# Substitutions in a nanobody designed against a RodZ-like domain

The target is a bacterial cytoskeleton protein RodZ-like C-terminal domain-containing protein.

Target sequence: MATPSPSEAVKRPQIPAKYVLTVSAQEDSWIKVSIDQGTPSEHTLKAGGQIRLEGQNGFNLLIGNAGGIRLNLDGKPVQVPGKRGEVVNLHLP

Starting nanobody, numbered sequentially along the chain: QVQLVESGGGSVQAGGSLRLSCAASGKTSSIDIVGWFRQAPGKEREGVAALFIGFNFPYYADSVKGRFTVSLDNAKNTVYLQMNSLKPEDTALYYCAAVDDIEGWTLSAGNFDYWGQGTQVTVSA

Co-folded model of the target and the binder:
């Protein structure tokens, strides 16, 4: 049974993003996001839903149900300001 | 530093319309929210409407929903408050206000750092 030689490098993918933001919903909510100062997009999330966003410079977020959203930036939890049902604006990192 | 100048106030009969303008100058690129507030004689200043600038997303107090509309002209750095179906109880000194770097938002005067000098709106019966 042959094993591959460790000297043959597998080209690792180019890393296109500096930041990876994961948005998870504990309750129905919506977000609006501008990635790298680009055109905002809107995302509706049902409880249990999740989206992944990638950026080079950062994110500007508007969160419709602040208490129902969890954020994770590059594997690290990020506090979401505001209470359940509040609309909040947050800049990341 | 941000400077805000309101204009467009005046007198109108009930049922009439006015459009207020809030012209912003200075370091305006970091402003997250522009809010409209009003204060009638003997009353506390109250929030009327707001615009989340980066999202062109409006928010309104219940007392003005359906009658007032907030909008933005980016080319002029100006936020407008279109006031329709005006009532005598809308009589007040109207202020625009702005904030950058906001955390945990409500339509409360304490959340806003920059203020205009106000423009009077008078609605006669």
């Amino acid at each position: 049974m042959a094993t591959p030689s460790p000297s043959e490098a597998v080209k690792r993918p180019q890393i296109p993003a500096k930041y990876v933001l994961t948005v998870s919903a504990q309750e129905d909510s919506w977000i609006k996001v501008s990635i790298d100062q680009g055109t905002p997009s809107e995302h509706t999330l049902k409880a249990g839903g999740q989206i992944r966003l990638e950026g080079q410079n950062g994110f500007n977020l508007l969160i419709g149900n602040a208490g129902g959203i969890r954020l994770n930036l590059d594997g690290k939890p990020v506090q979401v300001p505001g209470k359940r049902g509040e609309v909040v604006n947050l800049h990341l990192p | 530093q941000v400077q805000l100048v309101e204009s467009g106030g005046g007198s109108v009969q009930a049922g009439g319309s006015l459009r207020l303008s809030c012209a912003a100058s200075g370091k305006t690129s970091s402003i997250d929210i522009v809010g409209w507030f009003r204060q009638a004689p003997g009353k506390e200043r109250e929030g009327v409407a707001a615009l989340f600038i980066g999202f062109n997303f409006p928010y309104y107090a219940d007392s003005v929903k359906g009658r007032f509309t907030v909008s933005l002209d980016n080319a002029k750095n100006t936020v407008y408050l279109q006031m329709n179906s005006l009532k005598p109880e809308d009589t007040a000194l109207y202020y625009c206000a702005a904030v950058d770097d906001i955390e945990g938002w409500t339509l409360s005067a304490g959340n806003f750092d920059y203020w205009g000098q106000g423009t009077q709106v008078t609605v006669s019966a």

Every structure and effect described here came from comparing computed models, and none was measured.

## Phe52Tyr

Phe52, in the binder's CDR2, packed against the target's Leu62, Val87 and Asn89. Compared with the starting design, Phe52Tyr was predicted to leave affinity about the same. The binder took a different pose, with Tyr52 against the target's Trp30. The added hydroxyl may have suited the old site poorly, with the new arrangement compensating. The starting design remained the incumbent, the best design so far.

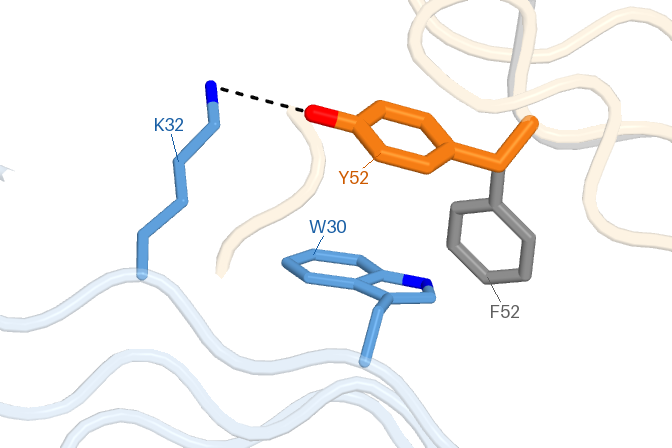
Phe52Tyr near the target's Trp30 and Lys32, with the old binder laid onto the new pose, the old side chain gray, the new one orange and target residues blue. Here and below, any dashes link polar atoms that lie close in one sampled model; the text follows the consensus of the predictions, so the two can differ.

## Trp105Phe

Trp105, in CDR3, only grazed the target's Glu86, Val87 and Val88. In the Trp105Phe mutant, predicted binding was enhanced. Phe105 kept light contact with both valines and none with Glu86. The smaller ring may have fitted this CDR3 more easily, though the contacts offered no clear explanation. This mutant became the incumbent.

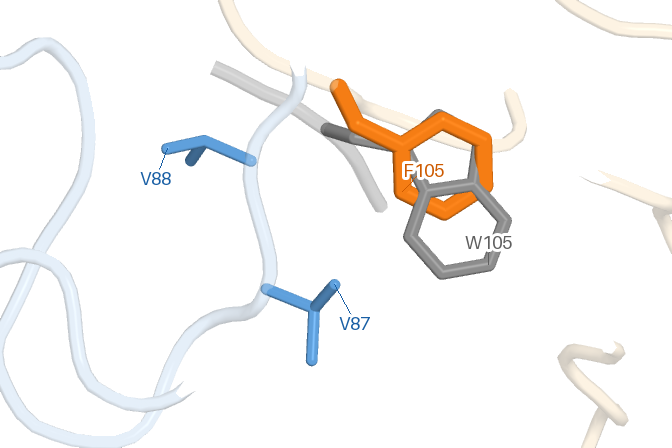
Trp105Phe beside the target's Val87 and Val88.

## Phe55Ile

Phe55, in CDR2, lay against a broad target patch formed by Lys32, Val33, Pro40, Asn60, Leu61 and Leu62. The Phe55Ile variant was predicted to be far less able to bind, and no reliable pose emerged. Isoleucine is also hydrophobic, but it is smaller and branches close to the backbone, so it probably could not cover the surface that a flat ring did. Phe55 was retained.

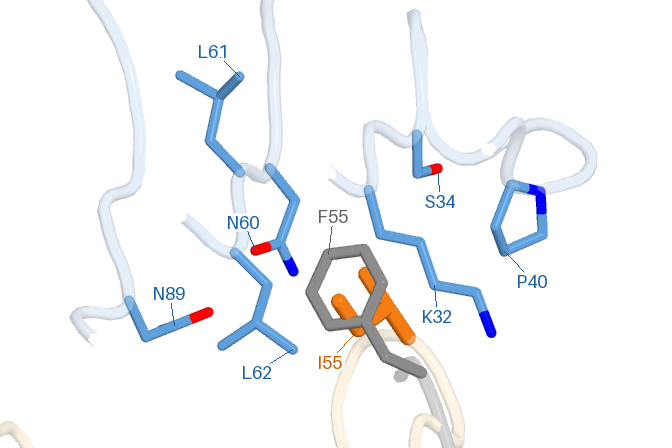
Phe55Ile with the surrounding target residues, including Lys32, Pro40, Asn60 and Leu62.

## Asp32Glu and Gly104Leu

The binder's Asp32, in CDR1, hydrogen-bonded to and packed against the target's His91. Gly104, in CDR3, made a backbone-to-backbone hydrogen bond with the target's Asn89. Against the incumbent, the computed outcome for Asp32Glu with Gly104Leu was a loss.

Glu32 kept the bond to His91 but not the packing, while Leu104 lost the backbone bond and only brushed the target's Val88. A side chain at 104 may have hindered close approach to that target strand, although the two substitutions could not be separated. Neither was kept.

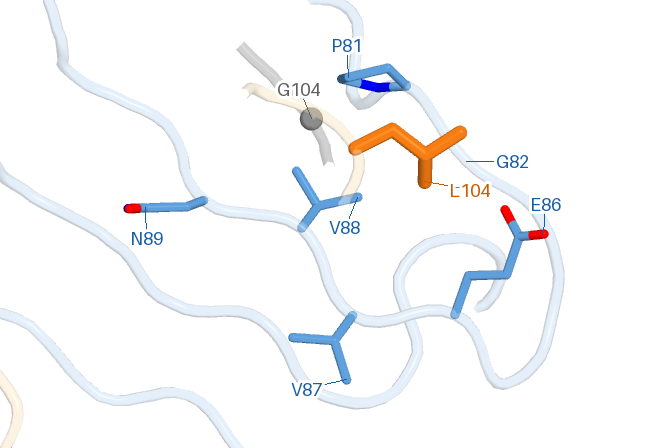
Gly104Leu near the target's Pro81, Glu86, Val88 and Asn89.

## Asp101Arg

Asp101, in CDR3, made only marginal contact with the target's His91. Here Asp101Arg raised predicted binding. Arg101 packed against that histidine, probably because its long chain and flat guanidinium group could reach a ring that the short aspartate scarcely met. The substitution also replaced a negative charge in an acidic stretch of CDR3, which may have helped. It was carried forward.

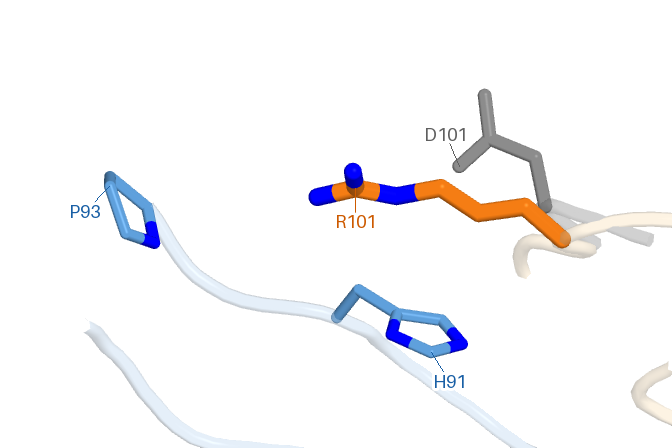
Asp101Arg beside the target's His91 and Pro93.

## Phe105Tyr

The binder's Phe105 rested lightly on the target's Val87 and Val88. Relative to the incumbent, Phe105Tyr was predicted to reduce affinity. Tyr105 made only glancing contacts with the target's Pro81, Val88 and Asn89, and the binder's Ile102 stopped packing against Asn89. The hydroxyl apparently shifted the loop without finding a hydrogen-bond partner on the target. The incumbent stood.

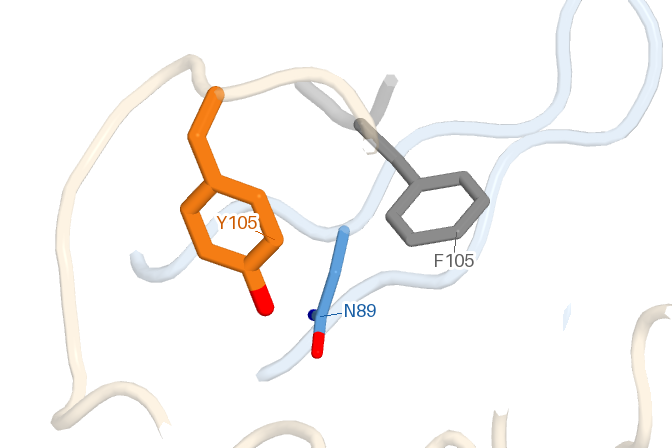
Phe105Tyr near the target's Asn89, with the old binder laid onto the new pose.

## Phe52Ile and Arg101Thr

The binder's Phe52 packed on the target's Leu62, Val87 and Asn89, and its Arg101 on His91. With Phe52Ile and Arg101Thr together, modelled binding was greatly diminished, and the binder could not be placed with confidence. Both substitutions put shorter, branched side chains at packing positions, so support may have failed in two places. This mutant alone could not apportion the blame, and both were dropped.

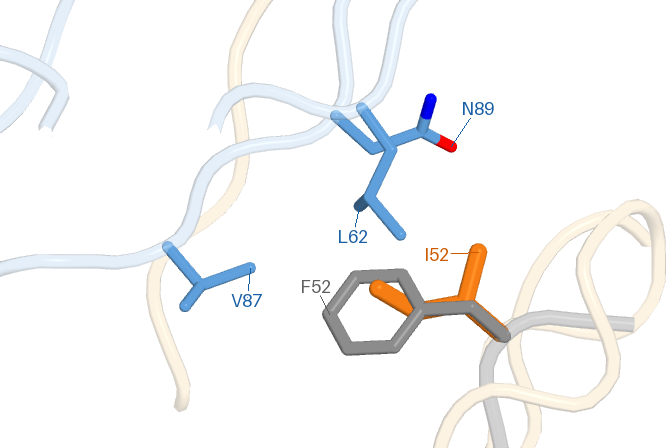
Phe52Ile with the target's Leu62, Val87 and Asn89.

## Gly104Tyr

The binder's Gly104 shared a backbone hydrogen bond with the target's Asn89. The Gly104Tyr variant was expected to leave the binder far less able to bind.

Tyr104 packed against the target's Pro81, Gly82, Glu86 and Val88 and hydrogen-bonded to Glu86. However, the backbone bond disappeared, as did the packing of the binder's Ile102 on Asn89. Both leucine and tyrosine had now displaced that bond, suggesting that glycine's lack of a side chain let the two backbones meet. The new contacts apparently could not make up for it, and Gly104 stayed.

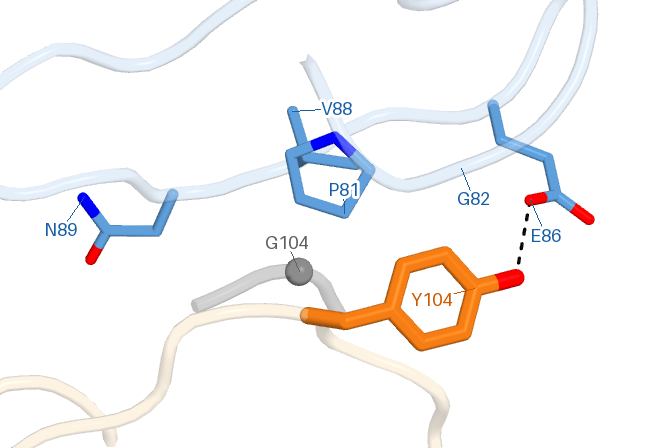
Gly104Tyr among the target's Pro81, Gly82, Glu86, Val88 and Asn89.

## Arg101Gln

The binder's Arg101 lay against the target's His91. With the incumbent as the point of comparison, the predicted result of Arg101Gln was a loss. Gln101 only skimmed the histidine. Glutamine is polar and fairly long, but it lacks arginine's full reach and positive charge, and either could have mattered. Arginine was retained.

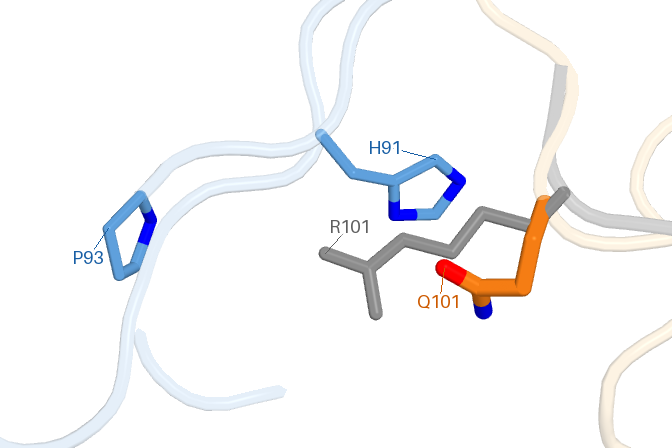
Arg101Gln beside the target's His91 and Pro93.

## Asp32Glu and Gly54Leu

The binder's Asp32 bonded to and packed on the target's His91, while Gly54, in CDR2, scarcely reached the target's Pro40. Together, Asp32Glu and Gly54Leu raised computed binding.

Leu54 packed against Pro40, a natural nonpolar partner, and Glu32 kept only the hydrogen bond to His91. CDR3 also rearranged. Its Glu103 left the target's Leu90 to pack on His91 and hydrogen-bond to that residue's side chain and backbone, while Ile102 lost its packing on Asn89. The gain could have come from covering Pro40, from the bonds around His91, or from both. The pair entered the incumbent.

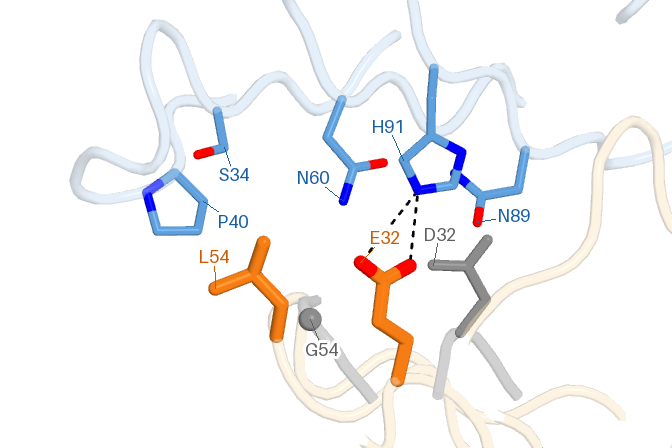
Asp32Glu and Gly54Leu with nearby target residues, including Pro40, Asn89 and His91.

## Ile102Leu and Phe105Trp

In CDR3, Ile102 now only brushed the target's Asn89 and His91, and Phe105 did the same to Val87, Val88 and Asn89. Ile102Leu with Phe105Trp was predicted to enhance affinity over the incumbent.

Leu102 formed a hydrogen bond from its backbone to Asn89, Trp105 packed on Val87, and the binder's Glu32 gained a bond to Asn89. Leucine branches farther from the backbone than isoleucine, which may have let the loop settle closer. Tryptophan had been the poorer choice at 105 earlier, so its value may have depended on its neighbours, or Leu102 may have supplied the gain. Both were carried forward.

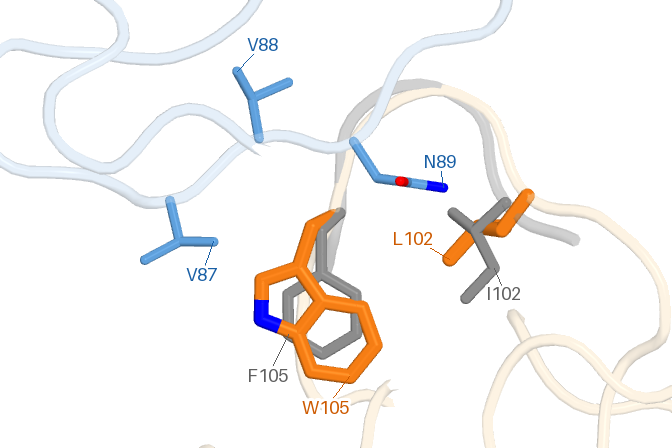
Ile102Leu and Phe105Trp beside the target's Val87, Val88 and Asn89.

## Leu102Phe

The binder's Leu102 held the target's Asn89 through a backbone hydrogen bond. In the Leu102Phe mutant, predicted binding fell sharply.

Phe102 made only faint contact with Asn89 and His91. The binder's Glu32 also lost its bond to Asn89, and its Tyr59 and Trp105 came off the target's Val87, with Trp105 moving onto Gly82, Glu86 and Val88. The rigid ring probably pushed CDR3 out of position, showing how a side chain can matter even where the contact is made by the backbone. Leu102 stayed.

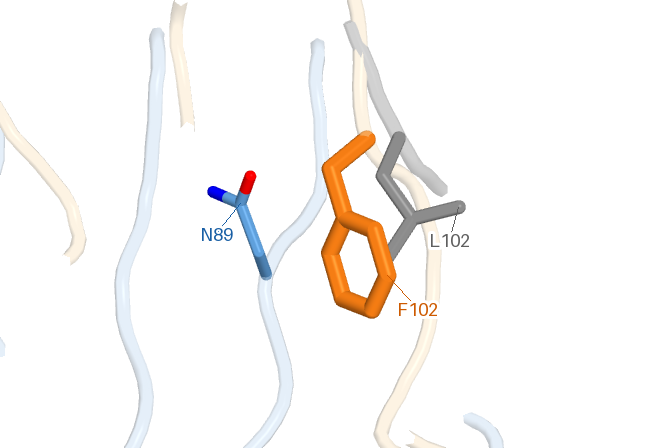
Leu102Phe near the target's Asn89.

## Ile31Leu and Arg101Pro

Ile31, in CDR1, had no consistent contact with the target, whereas the binder's Arg101 packed on the target's His91. The variant carrying Ile31Leu and Arg101Pro was predicted to be much less able to bind.

Leu31 likewise made no lasting contact, and Pro101 hardly met His91. The binder lost hydrogen bonds from Glu32 and Leu102 to Asn89, and from Glu103 to the His91 backbone. Proline, which restricts the backbone and has little reach, was the likelier cause, though an indirect effect of Leu31 could not be excluded. Neither was adopted.

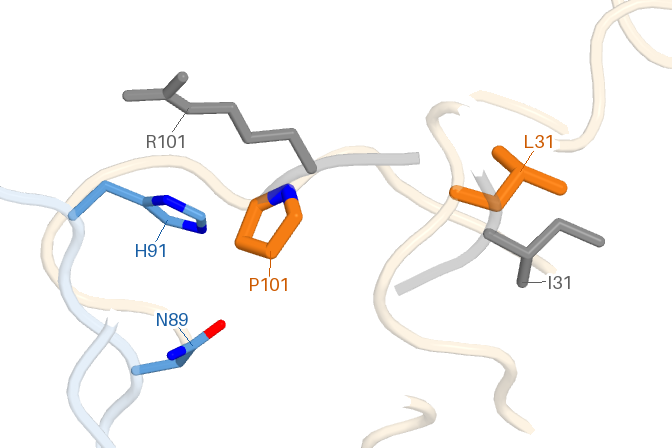
Ile31Leu and Arg101Pro with the target's Asn89 and His91.

## Glu32Ile and Phe57Tyr

The binder's Glu32 hydrogen-bonded to the target's Asn89 and His91. Phe57, in CDR2, packed against the target's Trp30, Lys32, Leu62 and Val87. The computed outcome for Glu32Ile with Phe57Tyr was a large loss, with no dependable pose. An isoleucine side chain cannot make glutamate's hydrogen bonds, and tyrosine brought a hydroxyl to a largely nonpolar patch. Either might have been responsible, and the incumbent was unchanged.

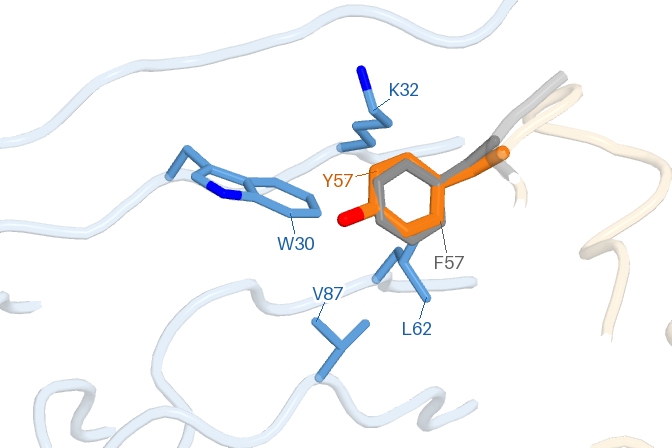
Phe57Tyr with the target's Trp30, Lys32, Leu62 and Val87.

## Phe57Ala and Glu103Arg

The binder's Phe57 covered the target's Trp30, Lys32, Leu62 and Val87, while its Glu103 packed on His91 and bonded to that residue's side chain and backbone. Here Phe57Ala with Glu103Arg lowered predicted binding steeply.

Ala57 only grazed Lys32 and Leu62, and Arg103 left His91 for slight contact with the target's Asn89. The binder's Glu32 and Leu102 lost their bonds to Asn89, and Trp105 left Val87. In return, its Phe52 packed on Val87 and Arg101 bonded to His91. Removing a ring and reversing a charge were both plausible causes, and both substitutions were discarded.

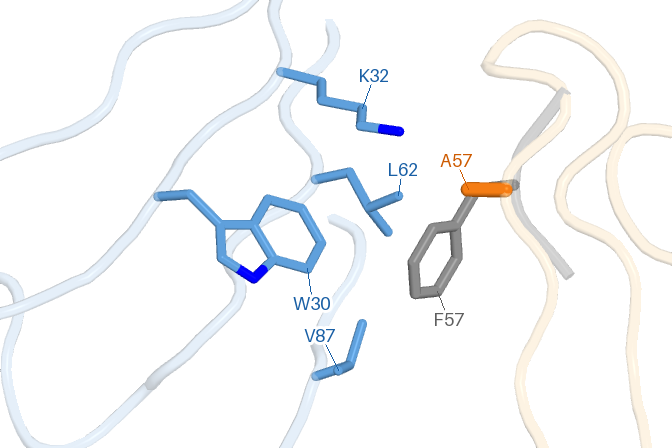
Phe57Ala with the target's Trp30, Lys32, Leu62 and Val87.

## Arg101Asp

Arg101Asp returned the binder's starting residue to a position where arginine packed on the target's His91. Compared with the incumbent, it was predicted to reduce affinity greatly. Asp101 had little contact with His91, although the binder's Leu54 gained packing on the target's Asn60. The result agreed with the earlier exchange in the opposite direction and again suggested that reach or charge mattered. Arg101 remained.

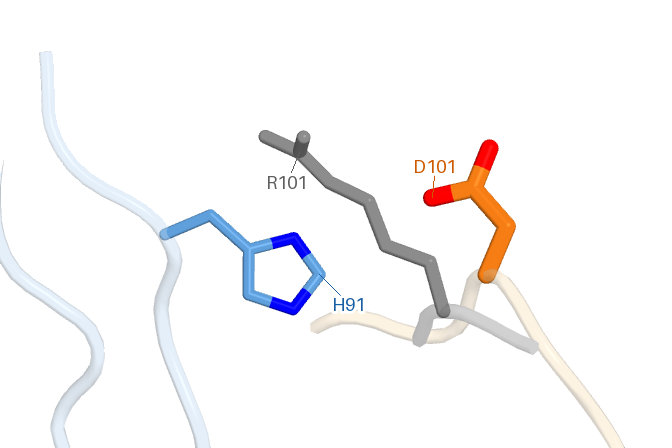
Arg101Asp beside the target's His91.

## Arg101Thr

The binder's Arg101, lying against the target's His91, was next replaced by threonine alone. In this mutant, modelled binding was greatly diminished. Thr101 hardly reached His91, and the binder's Glu32 and Leu102 lost their bonds to the target's Asn89. Neutral threonine and glutamine both fell short of arginine, so merely avoiding a negative charge appeared insufficient. The incumbent was kept.

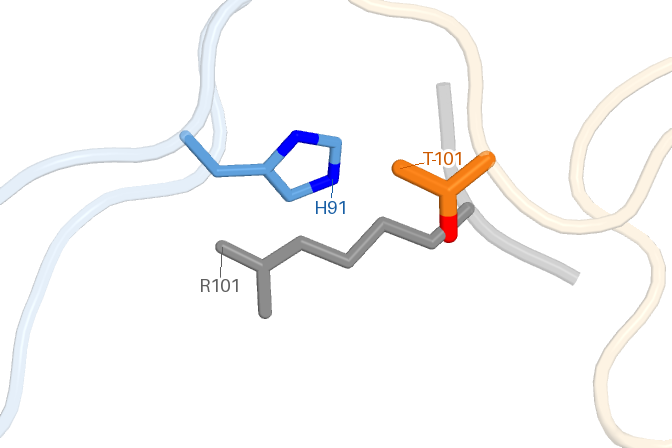
Arg101Thr beside the target's His91.

## The final design

The best design overall was the incumbent established by Ile102Leu and Phe105Trp. It differed from the start by Asp32Glu, Gly54Leu, Asp101Arg and Ile102Leu, with position 105 back at tryptophan. Its predicted binding was far better than that of the starting design, and its interface was modelled with confidence.

Final sequence: QVQLVESGGGSVQAGGSLRLSCAASGKTSSIEIVGWFRQAPGKEREGVAALFILFNFPYYADSVKGRFTVSLDNAKNTVYLQMNSLKPEDTALYYCAAVDRLEGWTLSAGNFDYWGQGTQVTVSA

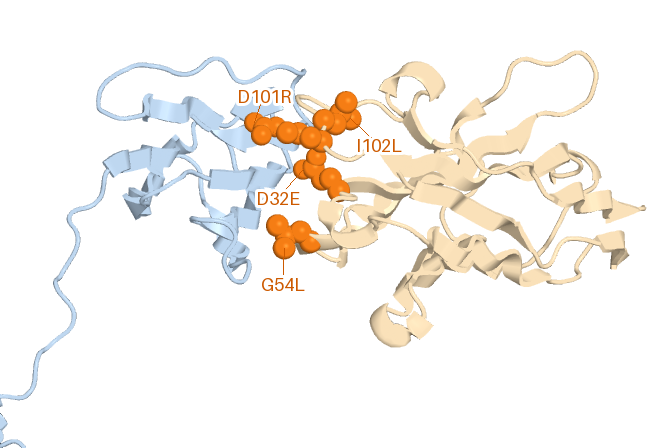
The whole final complex, with the target pale blue, the binder pale orange and side chains that differ from the start as orange spheres.

## What this target wants from a binder

The predictions favored a nonpolar CDR2 spread over the target's strands around Trp30, Lys32 and Leu62. The binder's Phe52, Phe55 and Phe57 supplied the main rings, with the clearest evidence for Phe55, the only one replaced by a smaller residue on its own. At the edges, Leu54 covered the target's Pro40, and Tyr59 and Trp105 met its Val87. Position 105 suited phenylalanine or tryptophan, depending on context.

Along the target strand bearing Asn89 and His91, the predictions favored hydrogen bonds and a close backbone approach. That meant glutamates at binder positions 32 and 103, though neither was tested alone, a long, positive arginine at 101, leucine at 102 and glycine at 104.

The models argued against shrinking the CDR2 rings, shortening residue 101, placing phenylalanine at 102 or tyrosine at 105, and adding bulk at 104. Extra side-chain contacts did not compensate in mutants that lost the backbone hydrogen bonds to the target's Asn89.